Mutations in an antibody Fv directed at a DUF4926 protein

The target was a bacterial DUF4926 domain-containing protein. Its site lay mainly across beta strands and neighbouring loops, where acidic side chains mingled with polar and hydrophobic ones.

Target sequence: MFKELDIAVLRRDVPEHDLKSGDIGAIVHCYDVGEMYEVEFVDAGGKTVALLTLGAADIRAMDGSEILHVRGLEKAAA

Starting antibody: VH: QVQLVQSGAEVKKPGSSVKVSCKASGYNLSRYELHWVRQAPGQGLEWIGYIIQSRGKIEYNQNFKDKATITADESTNTAYMELSSLRSEDTAFYFCARYPPIESYWGQGTTVTVSS VL: DIQLTQSPSSLSASVGDRVTMSCKSSQSLLDTTFDRNYFAWYQQKPGKAPKLLIYWAKNLASGVPSRFSGSGSGTDFTLTISSLQPEDIATYYCHQSYSGWTFGGGTKLEIK

Predicted complex (target, then binder):
Amino acid sequence: MFKELDIAVLRRDVPEHDLKSGDIGAIVHCYDVGEMYEVEFVDAGGKTVALLTLGAADIRAMDGSEILHVRGLEKAAA
Amino acid sequence: QVQLVQSGAEVKKPGSSVKVSCKASGYNLSRYELHWVRQAPGQGLEWIGYIIQSRGKIEYNQNFKDKATITADESTNTAYMELSSLRSEDTAFYFCARYPPIESYWGQGTTVTVSS
Amino acid sequence: DIQLTQSPSSLSASVGDRVTMSCKSSQSLLDTTFDRNYFAWYQQKPGKAPKLLIYWAKNLASGVPSRFSGSGSGTDFTLTISSLQPEDIATYYCHQSYSGWTFGGGTKLEIK
């Protein structure tokens, strides 16, 4: 399914990390078990917003006919 | 293959300090939480804290905030835990471990003995 | 701080017995976003590092015999060994990773 360095699109909101469905991340590790992945979400400045363990049900591939869009982050406790 | 290899046993006097290393191979240590746990002889497991270097985050068990210092060196893929002002009750096995647990990896443990 | 209360503290059983042990958390370990309990069971033999048996309350870790199973959610969790084997002599620890880490006090399992 996904390989390291693939782009993954989040399928659901993750409010505790100020992430929403449609946010993109990068696959940084593929686990041997259960089609599980470590996915890094970064802001435009390169700061890691979250590093999450996600399954195939939580992410999808980017469609080639999708337009990338920016979303502002809400300020969370530092 | 992922492996965590810790430095060798230490014998220390009270009041001194010790620095235990945990070298990772087979993955980038900076991308994952790296935890430290101790176990006094015949006792249970006690969490010390963790580092996740890529996020610039270190968190300690409140009981260890003034005792332990956790660091990491990305260039050598090695984490460190330093204990200061050693006391006899710091005599224990010290383990490093990677989180999340899906692929569970623990170091082999480092014995630290504090005796006068 | 999240407390884990593990029971019993020690347990003696015969080869082939069904063995259960429990762990209770002072607060819920369930992440409702991912439907995931940040709870695990570890086995530890003397002189060795802990070995993961069950992750996220119910998932069998790679290479762990199928006689081990985990159940529960929220605050109450159980480890079951369906047919005890001689090599299962160990101390078993429950573990939470919802906020920091906490280990239970352990259940020492012995063979009669």
């Amino acid at each position: 399914m996904f390989k390291e360095l693939d782009i993954a699109v989040l399928r659901r909101d993750v409010p505790e990390h100020d992430l929403k469905s449609g946010d993109i991340g990068a696959i940084v590790h593929c686990y041997d078990v259960g089609e599980m992945y470590e996915v890094e979400f970064v802001d435009a400045g390169g700061k890691t917003v979250a590093l999450l363990t996600l399954g195939a049900a939580d992410i999808r591939a980017m469609d080639g006919s999708e337009i990338l869009h920016v979303r502002g982050l809400e300020k969370a406790a530092a | 293959q992922v492996q965590l290899v810790q430095s060798g046993a230490e014998v220390k006097k009270p009041g001194s300090s010790v620095k235990v290393s945990c070298k990772a191979s087979g993955y980038n240590l900076s991308r994952y939480e790296l935890h430290w746990v101790r176990q006094a002889p015949g006792q249970g497991l006690e969490w010390i804290g963790y580092i996740i270097q890529s996020r610039g985050k270190i968190e300690y068990n409140q009981n260890f905030k003034d005792k332990a210092t956790i660091t990491a060196d990305e260039s050598t893929n090695t984490a460190y835990m330093e204990l200061s002002s050693l006391r006899s009750e710091d005599t224990a096995f010290y383990f490093c471990a990677r989180y999340p647990p899906i692929e569970s990896y623990w170091g082999q443990g480092t014995t630290v003995t504090v005796s006068s | 701080d999240i407390q884990l209360t593990q029971s019993p503290s020690s347990l003696s059983a015969s080869v082939g017995d069904r063995v259960t042990m429990s762990c209770k958390s002072s607060q819920s370990l369930l992440d409702t976003t991912f439907d995931r309990n940040y709870f695990a069971w570890y086995q530890q033999k003397p002189g060795k590092a802990p070995k993961l048996l069950i992750y996220w309350a119910k998932n069998l870790a790679s290479g762990v015999p199928s006689r081990f199973s985990g159940s529960g959610s929220g605050t109450d969790f159980t480890l079951t060994i369906s047919s005890l084997q001689p090599e299962d002599i160990a101390t078993y620890y429950c573990h939470q990773s919802y906020s920091g880490w906490t280990f239970g006090g352990g259940t020492k399992l012995e063979i009669k």

All structures and effects on binding were inferred from computed models of the complex, and none was measured. Numbering ran sequentially along each chain, with antibody residues labelled heavy or light.

The first design put lysine in place of light Arg36, which hydrogen-bonded to the backbone of target Thr53, and proline in place of light Trp56, which rested on target Met36 and Thr53. Predicted affinity was lower than at the start. No reliable binding arrangement emerged, perhaps because the guanidinium group, the indole ring or both were needed.

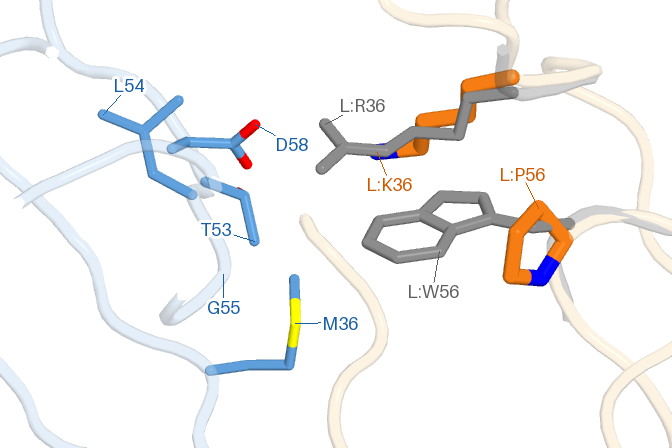
Light Lys36 and Pro56 are shown with target Met36, Thr53 and Asp58, with old side chains gray, new ones orange and target residues blue. Each close-up shows one of several predicted models, with close polar atoms joined by dashes; the text follows the consensus of the predictions, so the two can differ.

Leucine was next placed at both heavy Arg98, which grazed target His29 and Tyr31, and light Tyr55, a framework residue skimming target Val33. The pair was expected to hurt. The antibody could not be positioned with confidence, which such faint original contacts did not explain.

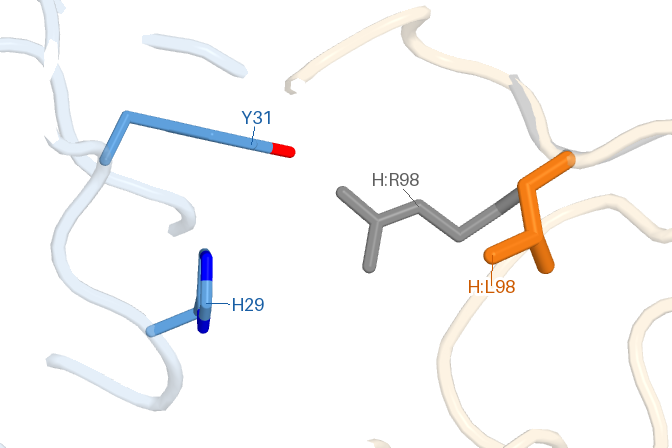
Leucine in place of heavy Arg98 is shown with target His29 and Tyr31.

The third design had asparagine in place of heavy Ser54, which brushed target Thr48, and proline in place of light Phe34, which lay against target Val14, Leu54 and Asp58. Predicted affinity fell. The complex became uncertain, plausibly through loss of aromatic packing, although neither mutation was tested alone.

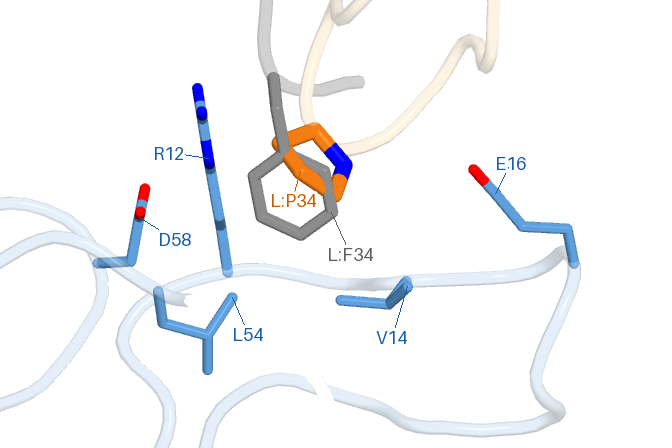
Proline in place of light Phe34 is shown with target Val14, Leu54 and Asp58.

Arginine was then tried in place of heavy Glu103. This CDR-H3 glutamate hydrogen-bonded to target His29 and the Asp32 backbone and leaned on Tyr31, while sitting near the negative charge of Asp32. The mutation was expected to hurt. No dependable complex was found, suggesting that the hydrogen bonds outweighed any charge repulsion.

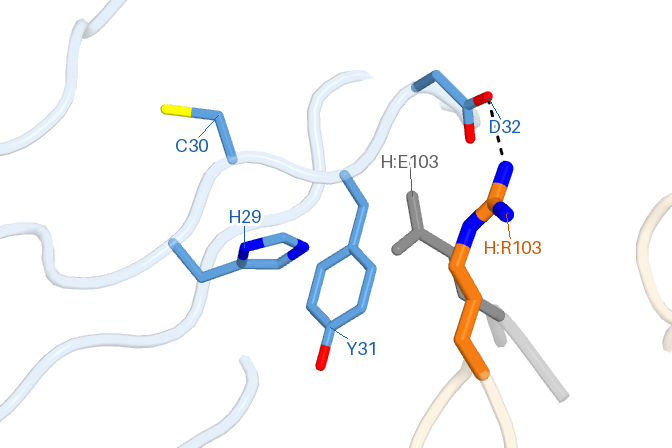
Arginine in place of heavy Glu103 is shown with target His29, Tyr31 and Asp32.

Histidine in place of the same glutamate was combined with isoleucine in place of heavy Arg55, which touched target Thr48. Predicted affinity was lower, and the starting antibody remained the current lead. The placement was again unresolved, consistent with a need for the glutamate, though either mutation could have contributed.

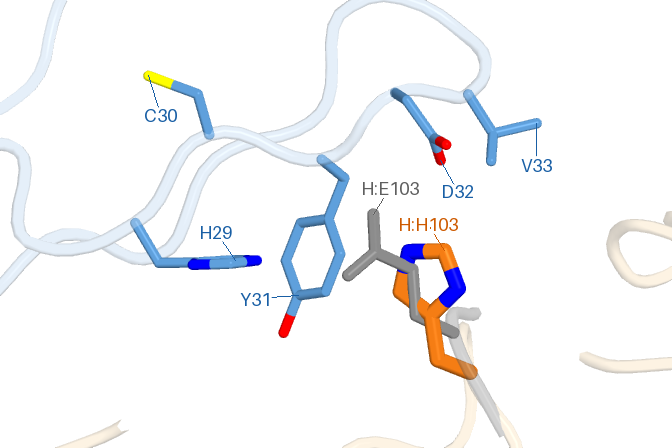
Histidine in place of heavy Glu103 is shown with target His29, Tyr31 and Asp32.

The sixth design put leucine in place of heavy Arg55, the CDR-H2 residue lying on target Thr48. Predicted affinity was far higher, and this became the current lead. Leucine spread across target Thr48, Val49 and Ala50, a largely nonpolar stretch that probably suited a hydrocarbon better than a charge. The gain came even though heavy Glu103 lost its bond to the target Asp32 backbone.

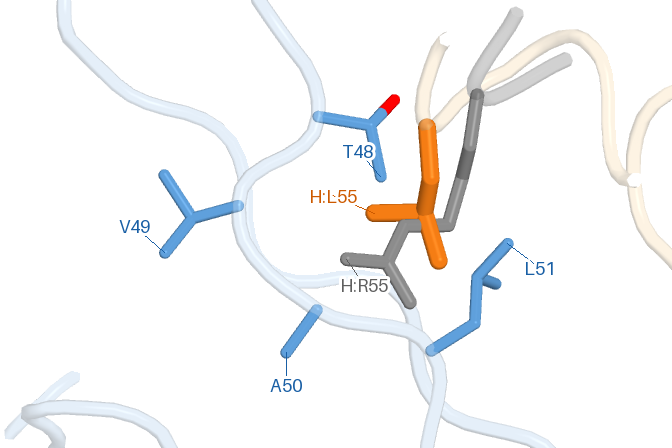
Leucine in place of heavy Arg55 is shown with target Thr48, Val49, Ala50 and Leu51.

On that same stretch, isoleucine was tried in place of the new heavy Leu55. It was expected to hurt badly. Isoleucine reached only target Thr48. Since the two isomers are similarly hydrophobic, shape seemed decisive, with branching nearer the backbone fitting this surface less well.

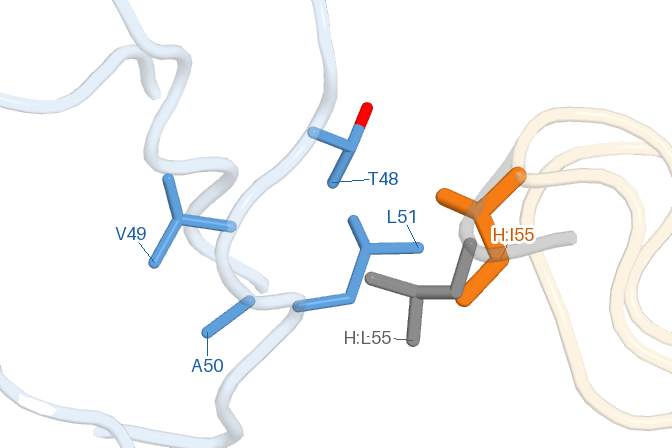
Isoleucine in place of heavy Leu55 is shown with target Thr48, Val49, Ala50 and Leu51.

The eighth design had phenylalanine in place of heavy Tyr32, then resting on target Glu38, and alanine in place of heavy Ser54, at the fringe of target Thr48 and Leu51. The pair was expected to help, and both joined heavy Leu55 in the current lead. Phenylalanine met target His29 as well as Glu38, alanine stayed peripheral, and heavy Glu103 regained its backbone bond. Each mutation removed a hydroxyl, possibly making burial cheaper, but their contributions could not be separated.

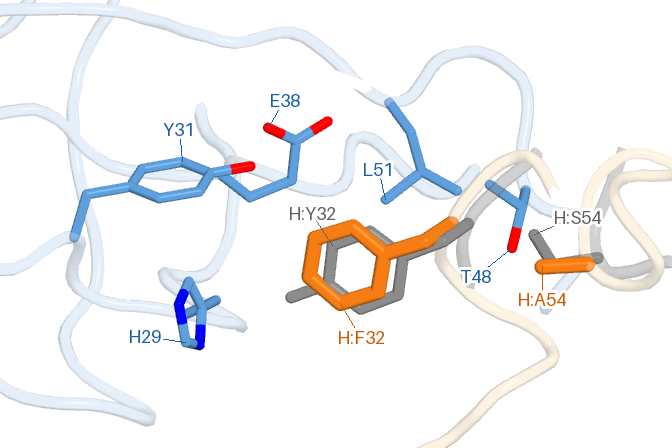
The mutations to heavy Phe32 and Ala54 are shown with target His29, Glu38, Thr48 and Leu51.

Valine was then put in place of heavy Ile102, which lay against target Tyr31 and Met36. Predicted affinity was essentially unchanged, and isoleucine was retained. Valine kept both contacts, so the extra carbon apparently added little.

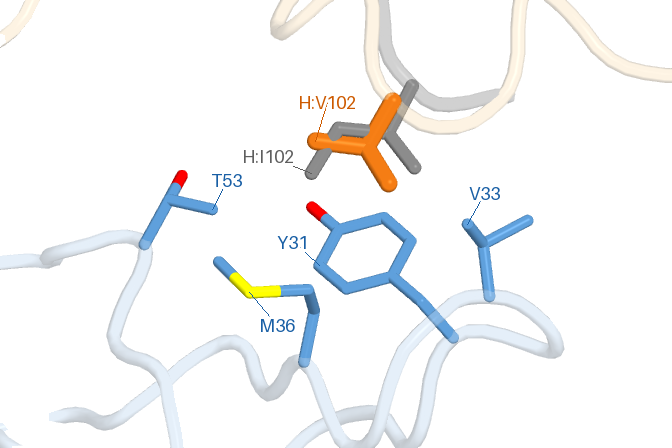
Valine in place of heavy Ile102 is shown with target Tyr31 and Met36.

The tenth design carried tyrosine in place of light Arg36, which by now formed a salt bridge with target Asp58 besides its bond to the Thr53 backbone. Predicted affinity dropped below that of the current lead. Tyrosine found no lasting partner, and heavy Leu55 lost target Val49, although heavy Ile102 gained target Val33. A neutral ring presumably could not replace arginine's charge and flexible reach.

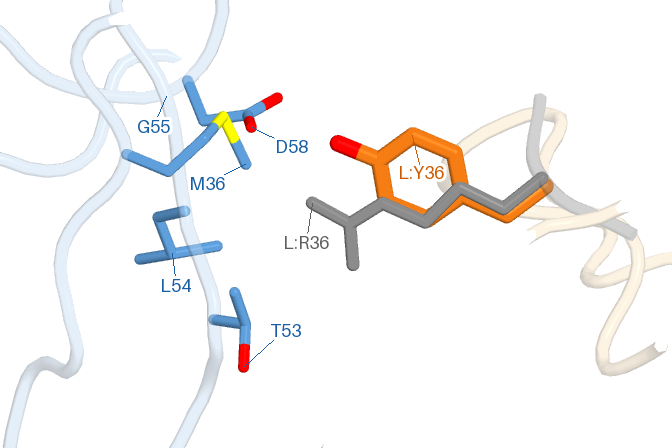
Tyrosine in place of light Arg36 is shown with target Thr53 and Asp58.

Next came arginine in place of heavy Ile102 and leucine in place of light Trp56. Both old residues touched target Met36, with the isoleucine also on Tyr31 and the tryptophan on Thr53. Predicted affinity was far lower. No trustworthy arrangement was obtained, and either a charge on this hydrophobic patch or removal of the broad ring could have been responsible.

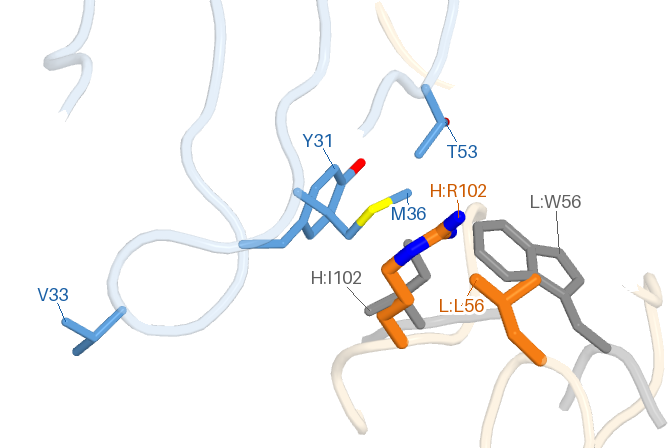
The mutations to heavy Arg102 and light Leu56 are shown with target Tyr31, Met36 and Thr53.

The twelfth design put histidine in place of light Arg36, the partner of target Thr53 and Asp58. This was expected to hurt. Like tyrosine, histidine made no persistent contact, and heavy Leu55 slipped off target Val49. The short, mostly uncharged side chain probably could not span arginine's two partners.

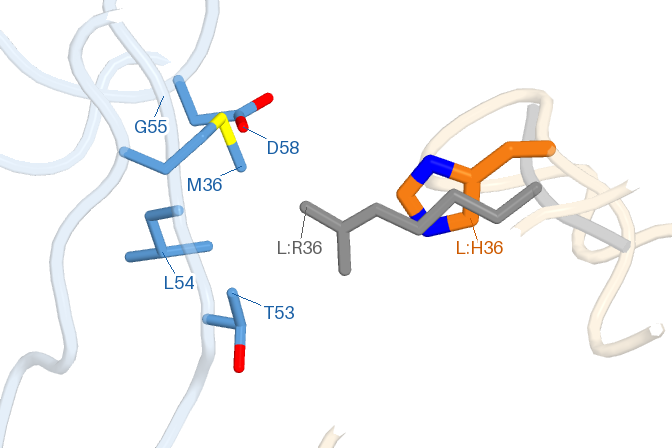
Histidine in place of light Arg36 is shown with target Thr53 and Asp58.

In CDR-H2, asparagine went in place of heavy Ile52, which touched target Leu51, and lysine in place of heavy Leu55, which covered target Thr48 to Ala50. The design had lower predicted affinity. Asparagine merely grazed target Leu51, lysine kept only Thr48, and heavy Arg31 lost its packing against target Glu40. A new backbone hydrogen bond from heavy Ala54 to target Thr48 and contact between heavy Pro100 and target Glu38 apparently did not repay the lost nonpolar contact.

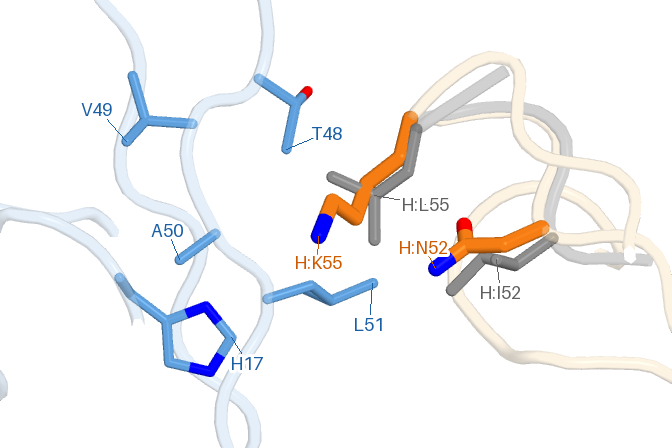
The mutations to heavy Asn52 and Lys55 are shown with target Thr48, Val49, Ala50 and Leu51.

The fourteenth design had leucine in place of heavy Ile58, which lacked a stable target contact, and serine in place of heavy Pro100, which skimmed target Tyr31, Glu38 and Thr53. Together they were expected to hurt. Leucine remained unengaged, while serine lay against target Tyr31 and hydrogen-bonded to it, and heavy Pro101 and Ile102 reached target Thr53. However, heavy Ile52 lost target Leu51, heavy Leu55 lost target Val49, and heavy Glu103 lost its backbone bond, suggesting that local gains cost fit elsewhere.

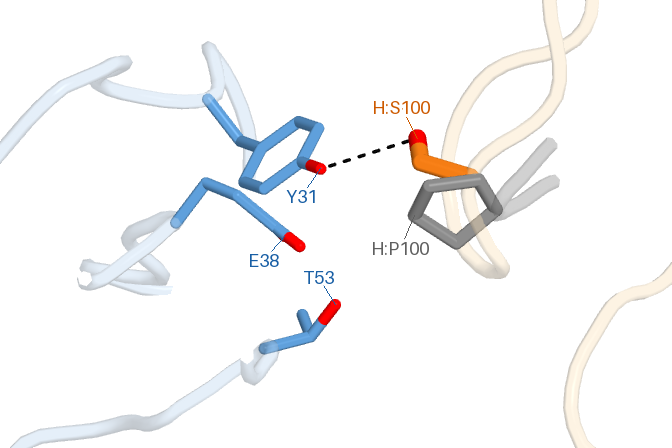
Serine in place of heavy Pro100 is shown with target Tyr31, Glu38 and Thr53.

Threonine in place of the same proline was paired with leucine in place of light Phe34, the ring on target Val14, Leu54 and Asp58. Predicted affinity fell sharply. Threonine engaged target Tyr31 as serine had, with the same gains at Thr53 and the same loss of the heavy Glu103 backbone bond. Leucine only brushed target Arg12, Leu54 and Asp58, so the missing ring may have deepened the decline, though its effect was not isolated.

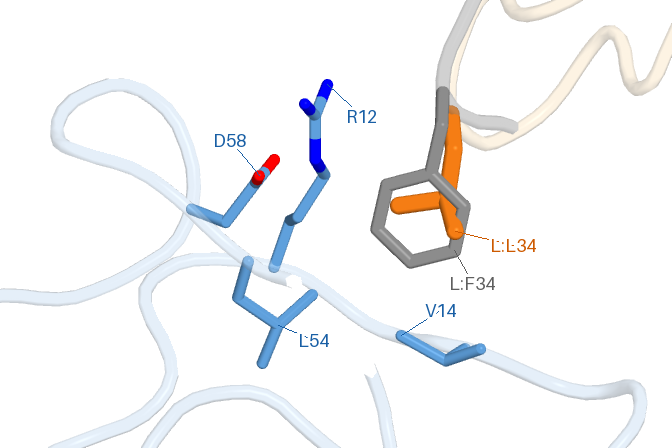
Leucine in place of light Phe34 is shown with target Arg12, Val14, Leu54 and Asp58.

The sixteenth design put phenylalanine in place of heavy Leu29 and aspartate in place of heavy Ser104, neither of which consistently touched the target. Predicted affinity was higher, and both entered the current lead. The new residues were equally unengaged, while heavy Ile102 lost target Met36 and light Thr33 lost a hydrogen bond to target Glu16. The contacts therefore did not explain the gain.

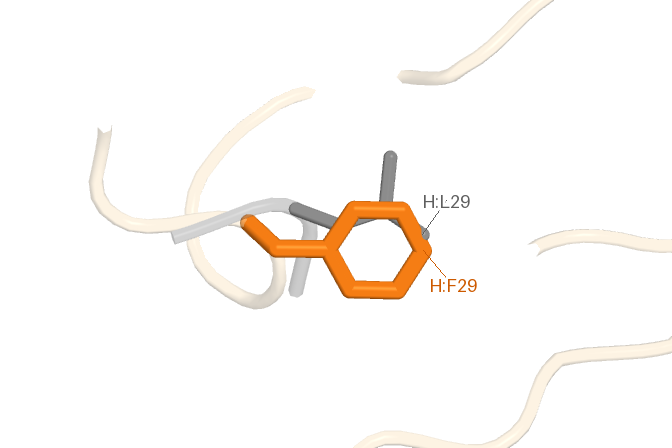
Phenylalanine in place of heavy Leu29 is shown, with no target residue near enough to draw.

Serine was then tried in place of heavy Asn28, a CDR-H1 residue without a regular target partner. It was expected to make little difference, and the current lead stood. Serine found no partner either, as might be anticipated outside the interface.

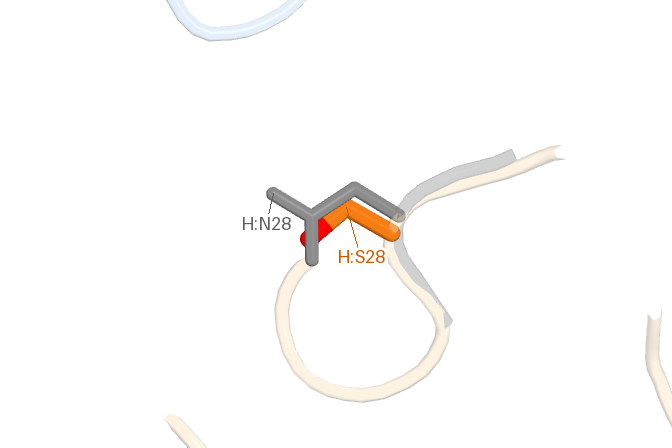
Serine in place of heavy Asn28 is shown, with no target residue near enough to draw.

The best design was the sixteenth, carrying heavy Phe29, Phe32, Ala54, Leu55 and Asp104 with an unchanged light chain. Its predicted affinity was far higher than that of the starting antibody, and its interface was modelled with confidence.

Final antibody: VH: QVQLVQSGAEVKKPGSSVKVSCKASGYNFSRFELHWVRQAPGQGLEWIGYIIQALGKIEYNQNFKDKATITADESTNTAYMELSSLRSEDTAFYFCARYPPIEDYWGQGTTVTVSS VL: DIQLTQSPSSLSASVGDRVTMSCKSSQSLLDTTFDRNYFAWYQQKPGKAPKLLIYWAKNLASGVPSRFSGSGSGTDFTLTISSLQPEDIATYYCHQSYSGWTFGGGTKLEIK

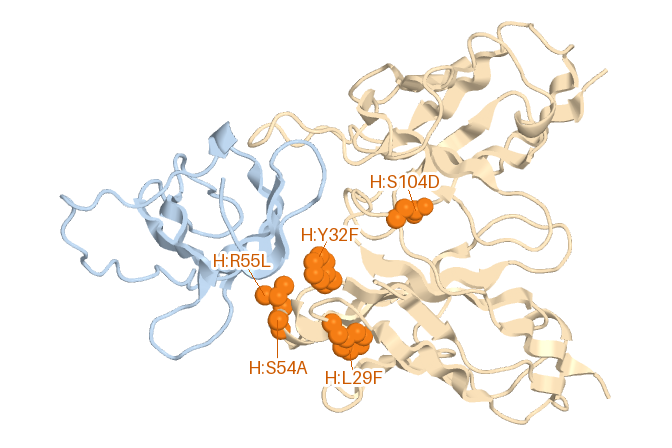
The final complex is shown with the target pale blue, the antibody pale orange and the mutated side chains as orange spheres.

Overall, the predictions favored nonpolar packing along target Thr48 to Leu51, supplied by heavy Ile52 and above all by leucine at heavy position 55. They favored arginine at light position 36 for target Thr53 and Asp58, and glutamate at heavy position 103 for target His29 and the Asp32 backbone. Either isoleucine or valine served at heavy position 102 against target Tyr31. Heavy Arg31 formed a salt bridge with target Glu40 but was never varied. Paired mutations gave less direct support for the rings of light Phe34, near target Val14 and Leu54, and light Trp56, over target Met36, as well as for heavy Phe32 with Ala54 and heavy Phe29 with Asp104. The predictions argued against charge or beta branching at heavy position 55, charge reversal at heavy position 103 and rings at light position 36. More tentatively, they disfavored removing the light chain's interface aromatics or trading heavy Pro100 for a hydrogen bond.